Student: The target is a MmcQ/YjbR family DNA-binding protein from Clostridia.

Target sequence: MNRQNVIEYIKGEFGVSEEHLWMSYPDYIVFRNGRNKKWFAVVMDVEKQKLGLNGTDRVDVINLKCDPMFIGSLRLNNGYLPAYHMSKDKWISVLLDGTVPENEIKDLIHFSYELIDKKR

Starting minibinder: NRREAKIATVLRILRLMIQGAAKQILKRASSPGSKMSPSTVKKEIKKAVREAEKAAKKILKKLLK

Backbone model:
């Protein structure tokens, strides 16, 4: 699942629009729950060395909210990384380069959404 | 139904957590110079499963309120 596929999936699945909140990072995209405005997904392009990966090229990642009790175990899977740019105890980074199966990414997106969708 | 969807999502994530932990335990066991017995590997995996299930139960309790 690549960057464009994940953006289209989130828009269609949750009926939300992408937001650009950083003038210095015009390609960074935030998705909010439409009811409570809480962030549940952030899409970024990041230099591999900033993620602790080998190489000098950039890679797309999605940050998803995750429970602190789950993050340590999930990060043991290929393509799951400590959150970039955001709190590492509440967020996890997932590679959008084909390393992670599409169904896993979709499951984590729904989990993130459910974690923040508490109040009406 | 939305309740069933939440349960299914958490159970699939639980499977990923166990998969990650098991892969790491098996990688350690196959490392050069490792002295981990098959029974120790089995015991470590069972412990990881119990911990992941406990965490999943707590999260489901919060999501299904």
């Amino acid at each position: 699942m690549n960057r464009q596929n994940v953006i289209e999936y989130i828009k269609g699945e949750f009926g939300v629009s992408e937001e650009h909140l950083w003038m210095s990072y015009p390609d960074y995209i935030v998705f909010r729950n439409g009811r409570n405005k809480k962030w549940f997904a952030v899409v970024m392009d990041v230099e591999k060395q900033k993620l602790g990966l080998n190489g000098t090229d950039r890679v797309d990642v999605i940050n998803l909210k995750c429970d602190p009790m789950f993050i340590g175990s999930l990060r043991l899977n290929n393509g799951y990384l400590p959150a970039y740019h955001m709190s590492k105890d509440k967020w996890i980074s997932v590679l959008l380069d084909g390393t992670v199966p599409e169904n896993e990414i979709k499951d984590l997106i729904h989990f993130s959404y459910e974690l923040i969708d508490k109040k009406r | 139904n939305r309740r069933e969807a939440k349960i299914a999502t958490v159970l699939r994530i639980l499977r990923l957590m166990i998969q990650g932990a098991a892969k790491q335990i098996l990688k350690r066991a196959s490392s050069p110079g490792s002295k981990m017995s098959p029974s120790t590997v089995k015991k470590e995996i069972k412990k990881a499963v119990r911990e992941a299930e406990k965490a999943a139960k707590k999260i489901l309790k919060k999501l299904l309120k």

Every structure and binding outcome here is computed, and none is measured.

What happens to predicted binding if we go with R12K in the binder's first helix?

Tutor: It's roughly unchanged, so the parent sequence stays. Lys12 still rests against the target's Asp107 but lacks the arginine's salt bridge, which suggests that ion pair is dispensable.

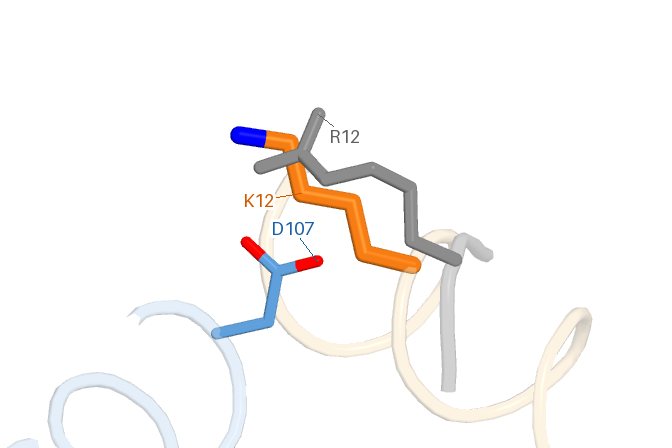
R12K beside target Asp107, with the old side chain gray, the new one orange and target residues blue. These views use one predicted model apiece and draw its polar contacts as dashes; only those that persist from model to model count as bonds in the text.

Student: Does G20A weaken the interaction?

Tutor: No, the modelled interaction is essentially unaffected, and we keep glycine. Gly20, in the first helix, skims the target's Ser73, Leu76 and Asn77. Alanine grazes only Asn77, and the binder shifts position to no advantage.

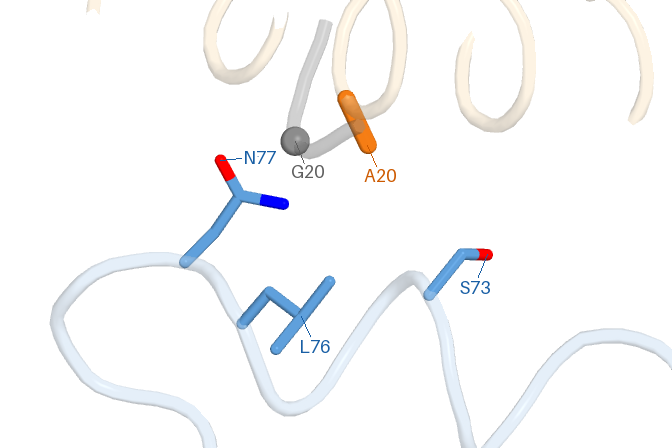
G20A with target Ser73, Leu76 and Asn77.

Student: Tell me whether the R2Y variant gains or loses affinity.

Tutor: It loses predicted affinity. Arg2, at the start of the first helix, forms salt bridges with the target's Glu114 and Asp117, whereas tyrosine finds no steady partner. This acidic patch seems to want a positive charge.

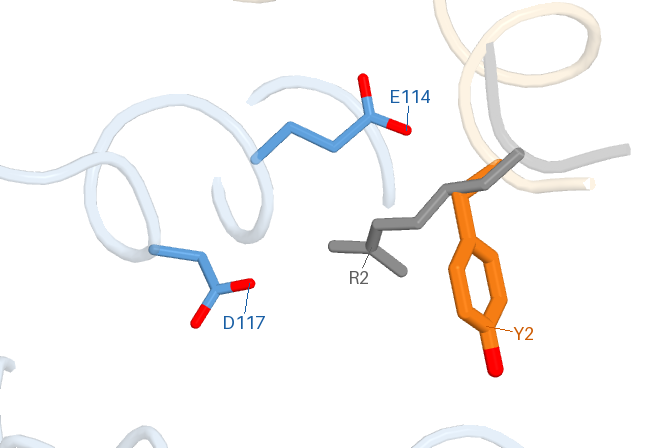
R2Y with target Glu114 and Asp117.

Student: What is the net effect of altering the parent sequence with M17L?

Tutor: A net loss in predicted binding. Leucine touches the target's Phe70, Ser73 and Leu74 just as methionine does, but a turn away, binder Ile13 loses Leu74. The branched side chain may disturb the neighboring fit.

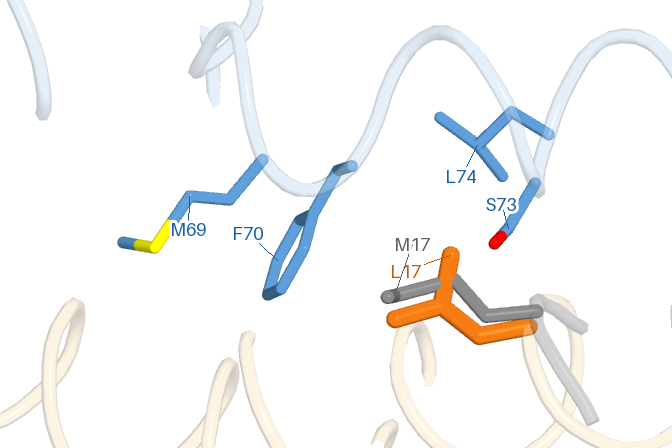
M17L with target Met69, Phe70, Ser73 and Leu74.

Student: What happens if we go with A56I, in the second helix?

Tutor: Predicted binding gets weaker. Isoleucine presses against the target's Phe70, which alanine only brushes, yet binder Arg2 ends up near the like-charged target Lys119. The extra bulk may nudge the binder into a poorer position.

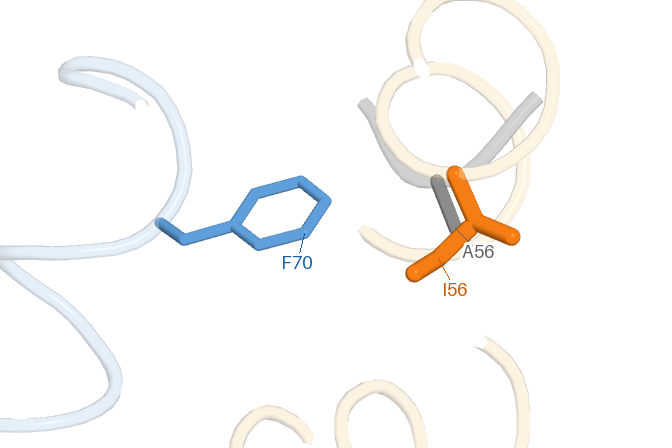
A56I with target Phe70.

Student: Does Q19L weaken the interaction?

Tutor: Yes, it weakens the modelled interaction. Gln19, in the first helix, hydrogen-bonds to the target's loop residue Asn77, which leucine's side chain cannot do. Binder Val10 also loses target Phe111. A polar side chain probably suits this spot better.

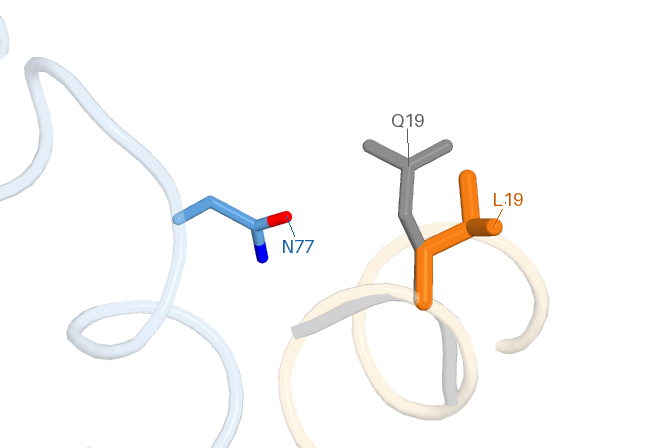
Q19L with target Asn77.

Student: Does the L63N variant gain or lose affinity?

Tutor: It loses a great deal of predicted affinity. Leu63, near the end of the second helix, nestles against the target's Phe111, Glu114 and Leu115. With asparagine, no reliable bound arrangement emerges, suggesting that leucine is a hydrophobic anchor.

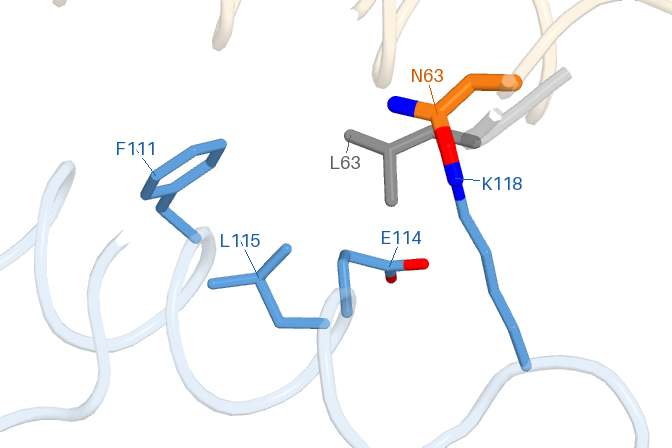
L63N with target Phe111, Glu114, Leu115 and Lys118.

Student: What is the net effect of K6Y together with A56V?

Tutor: A net loss in predicted binding. In the first helix, Tyr6 lies against the target's Phe111 and Glu114 but gives up lysine's salt bridge to Glu114. Val56 leans on Phe70. Meanwhile, binder Thr9 and Ile59 lose Phe111, and Ile59 loses Met69. The added bulk may displace existing contacts, though neither substitution can be singled out.

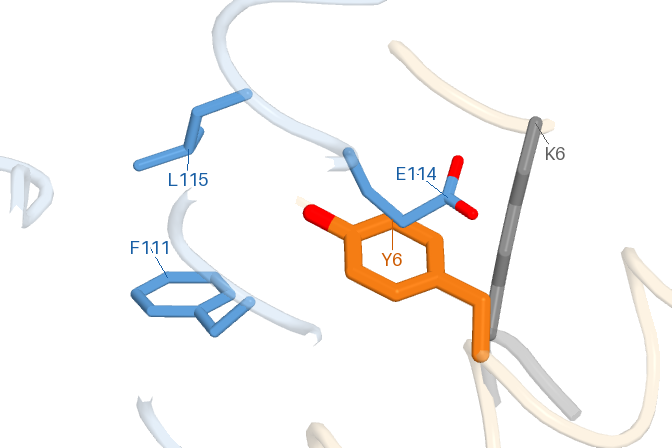
K6Y with target Phe111, Glu114 and Leu115.

Student: What happens if we go with L16I, in the first helix?

Tutor: Predicted binding improves, and this becomes the parent sequence. Ile16 keeps leucine's contacts with the target's Leu74 and Glu104 and its backbone hydrogen bond to Asn77, while also reaching Tyr80. Binder Gly20 gains a backbone hydrogen bond to Asn77 as Gln19 loses its own bond there. Branching nearer the backbone seems to fit this hydrophobic spot better.

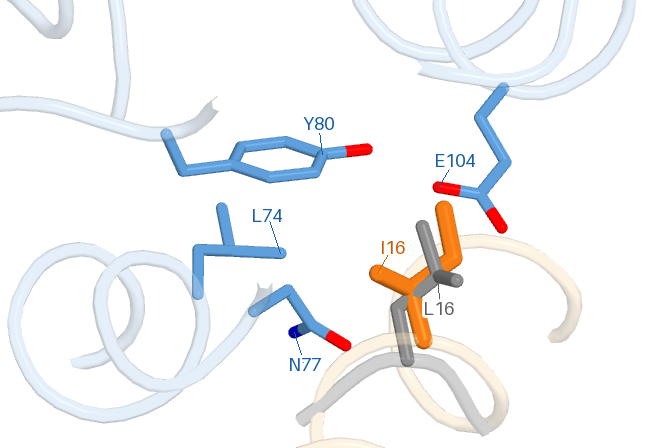
L16I with target Leu74, Asn77, Tyr80 and Glu104.

Student: Do M17F and L63H together weaken the interaction?

Tutor: Yes, the predicted interaction weakens sharply, with no dependable placement of the binder. Both replace well-seated side chains with rings: Met17 against the target's Phe70, Ser73 and Leu74, and Leu63 against Phe111, Glu114 and Leu115. The earlier asparagine result makes position 63 a suspect, but either could be responsible.

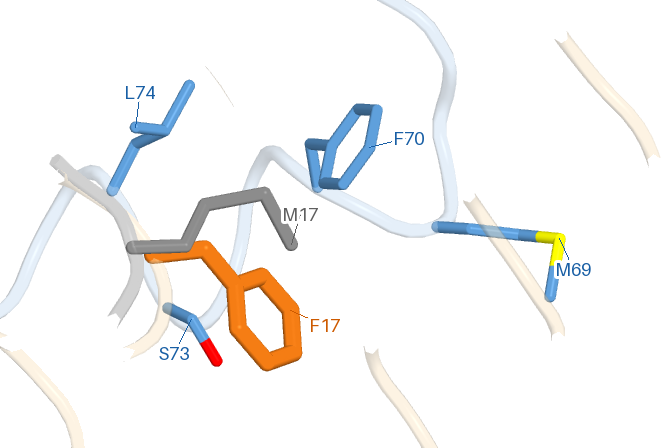
M17F with target Met69, Phe70, Ser73 and Leu74.

Student: Tell me whether the R12Q variant gains or loses affinity.

Tutor: Neither; predicted affinity is about the same, and arginine stays. Glutamine keeps touching the target's Asp107 without a salt bridge. Even removing the charge is tolerated, so that pairing appears to contribute little.

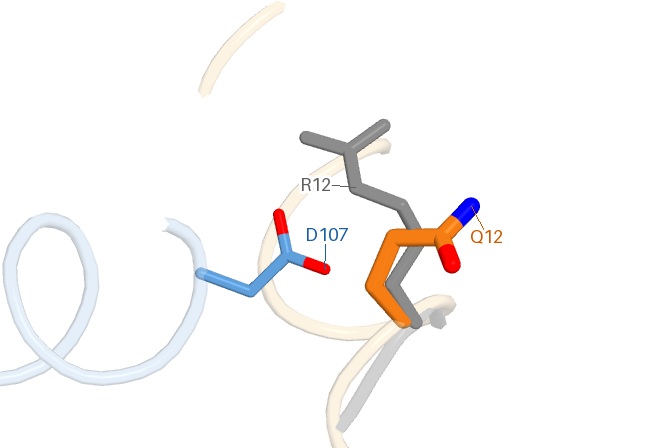
R12Q with target Asp107.

Student: What is the net effect of M17N?

Tutor: No net effect is predicted, so methionine stays. Asparagine retains the target's Phe70 and trades snug contact with Ser73 and Leu74 for a hydrogen bond to Leu74's backbone. Binder Leu14 also reaches Phe70. These gains may compensate, so hydrophobicity alone doesn't seem to decide what works here.

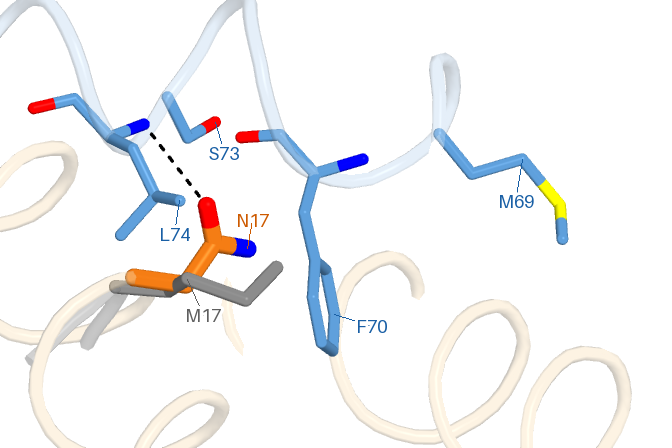
M17N with target Met69, Phe70, Ser73 and Leu74.

Student: What happens if we go with K58E, in the second helix?

Tutor: Nothing really; predicted binding is roughly unchanged, and we keep lysine. Either side chain lies against the target's Met69, though with glutamate, binder Ile59 loses that residue. The contact probably uses the side chain's carbon stem, making charge unimportant.

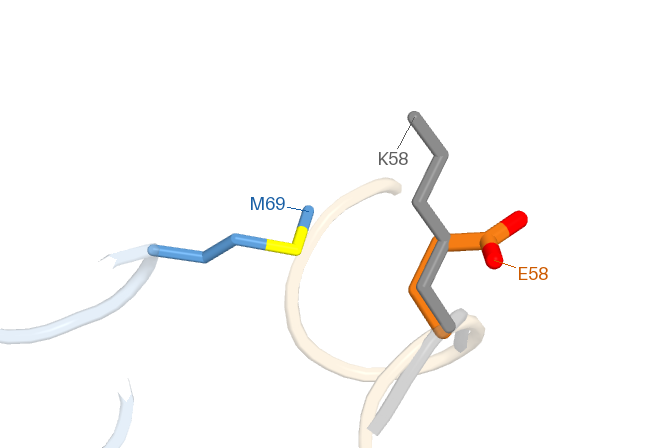
K58E with target Met69.

Student: Does I59V, next door, weaken the interaction?

Tutor: No, the modelled interaction tightens, and this becomes the parent sequence. Valine keeps isoleucine's contacts with the target's Asp67, Phe70 and Phe111 but drops Met69, while binder Ala56 now meets Phe70. The smaller side chain may let the second helix settle more comfortably.

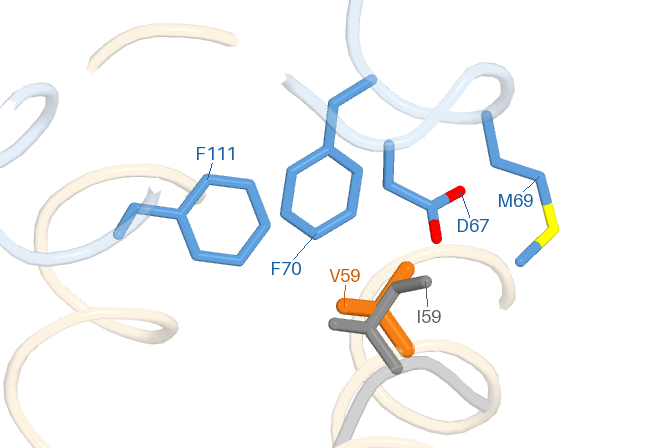
I59V with target Asp67, Met69, Phe70 and Phe111.

Student: Does the K6R variant gain or lose affinity?

Tutor: Neither, according to the prediction, so lysine stays. In this parent sequence, Lys6 touches the target's Glu114 without a salt bridge. Arginine forms one and hydrogen-bonds to Asp117's backbone, while binder Ala55 gains Met69 and Ala56 loses Phe70. The contacts don't explain why the extra bonds bring no benefit.

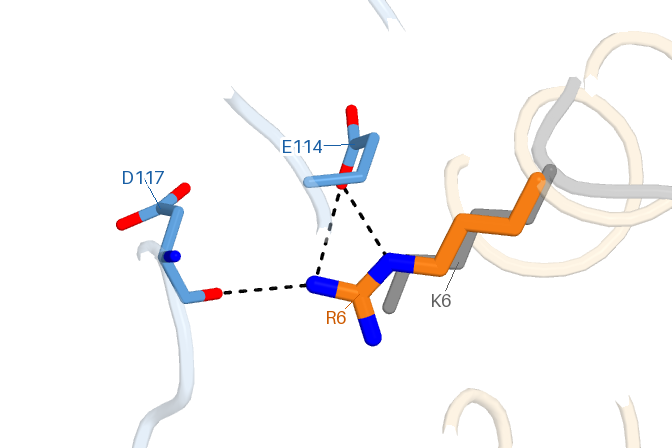
K6R with target Glu114 and Asp117.

Student: What is the net effect of Q19R together with A21D?

Tutor: A net gain in predicted binding, and both enter the parent sequence. Gln19 only grazes the target's Asn77 and Glu104, whereas arginine hydrogen-bonds to Asn77 and forms a salt bridge with Glu104. Ala21 skims Leu76, whereas aspartate sits against Ser73 and hydrogen-bonds to it. Binder Arg2 and Lys6 also regain salt bridges to Glu114. Both substitutions plausibly suit this polar edge, but their contributions can't be separated.

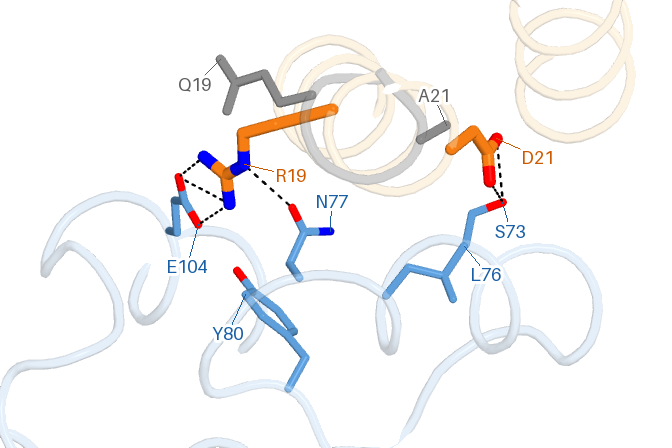
Q19R and A21D with target Ser73, Leu76, Asn77, Tyr80 and Glu104.

Student: What happens if we go with G20L?

Tutor: Predicted binding gets weaker. Leucine contacts the target's Asn77 and Tyr80, but glycine's backbone hydrogen bond to Asn77 disappears. Binder Val10 loses Phe70 and Phe111, and Ile13 loses Leu74. Since alanine was tolerated earlier, the larger side chain may be levering the helix off the hydrophobic patch.

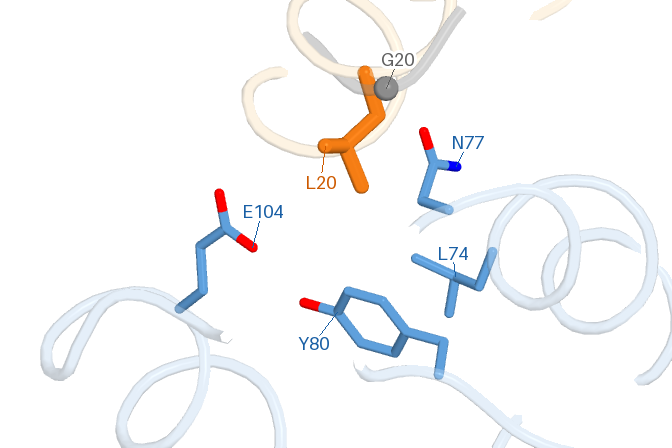
G20L with target Leu74, Asn77, Tyr80 and Glu104, the old binder laid onto the new pose.

Student: Do G20N and L63Q together weaken the interaction?

Tutor: Yes, the modelled interaction weakens greatly. Asn20 touches the target's Asn77 without glycine's backbone hydrogen bond, and Gln63 keeps Leu115 but loses Phe111 and Glu114. Binder Ile13 and Ile16 both lose Leu74. Crowding at 20 and polarity at 63 would each fit earlier trials, but this one can't apportion the loss.

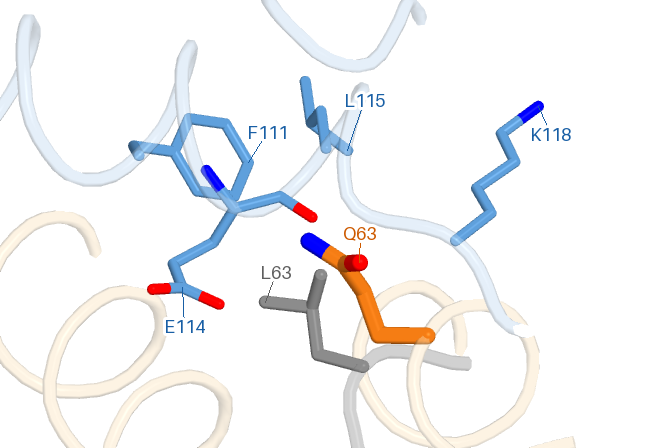
L63Q with target Phe111, Glu114, Leu115 and Lys118.

Student: Which design is best overall?

Tutor: The one carrying L16I, Q19R, A21D and I59V. It is predicted to bind far better than the starting design, with a confidently modelled interface.

Final sequence: NRREAKIATVLRILRIMIRGDAKQILKRASSPGSKMSPSTVKKEIKKAVREAEKAAKKVLKKLLK

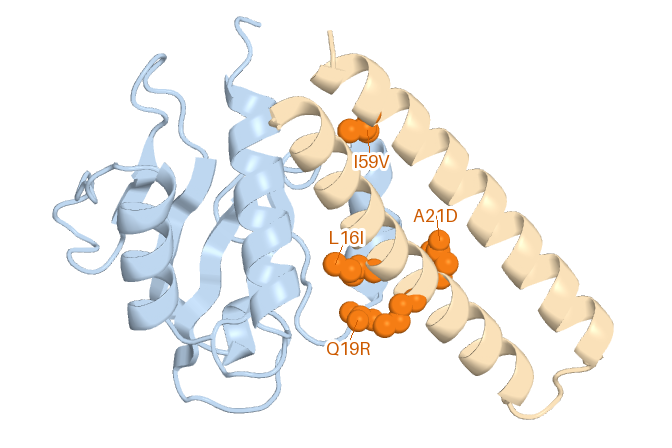
The final complex, target pale blue and binder pale orange, with side chains that differ from the start as orange spheres.

Student: So what does this target want from a binder?

Tutor: The predictions favor a hydrophobic core covering the target's Phe70, Leu74, Leu108, Phe111 and Leu115. Binder Val10, Ile13, Ile16, Met17, Val59 and Leu63 supply it, though positions 10 and 13 go untested. Shape seems to count, with isoleucine preferred over leucine at 16 and valine over isoleucine at 59. Position 17 accepts methionine or asparagine better than leucine.

Around that core, they favor Arg2 facing the target's Glu114 and Asp117, lysine or arginine at 6, and the pairing of Arg19, toward Asn77 and Glu104, with Asp21, toward Ser73. Charge appears to matter little at 12 and 58.

They disfavor losing the charge at 2, leucine at 19, and bulk at 20 or 56, where small residues do best. Above all, they favor keeping Leu63, since every variant with a polar replacement there is predicted to bind far more weakly.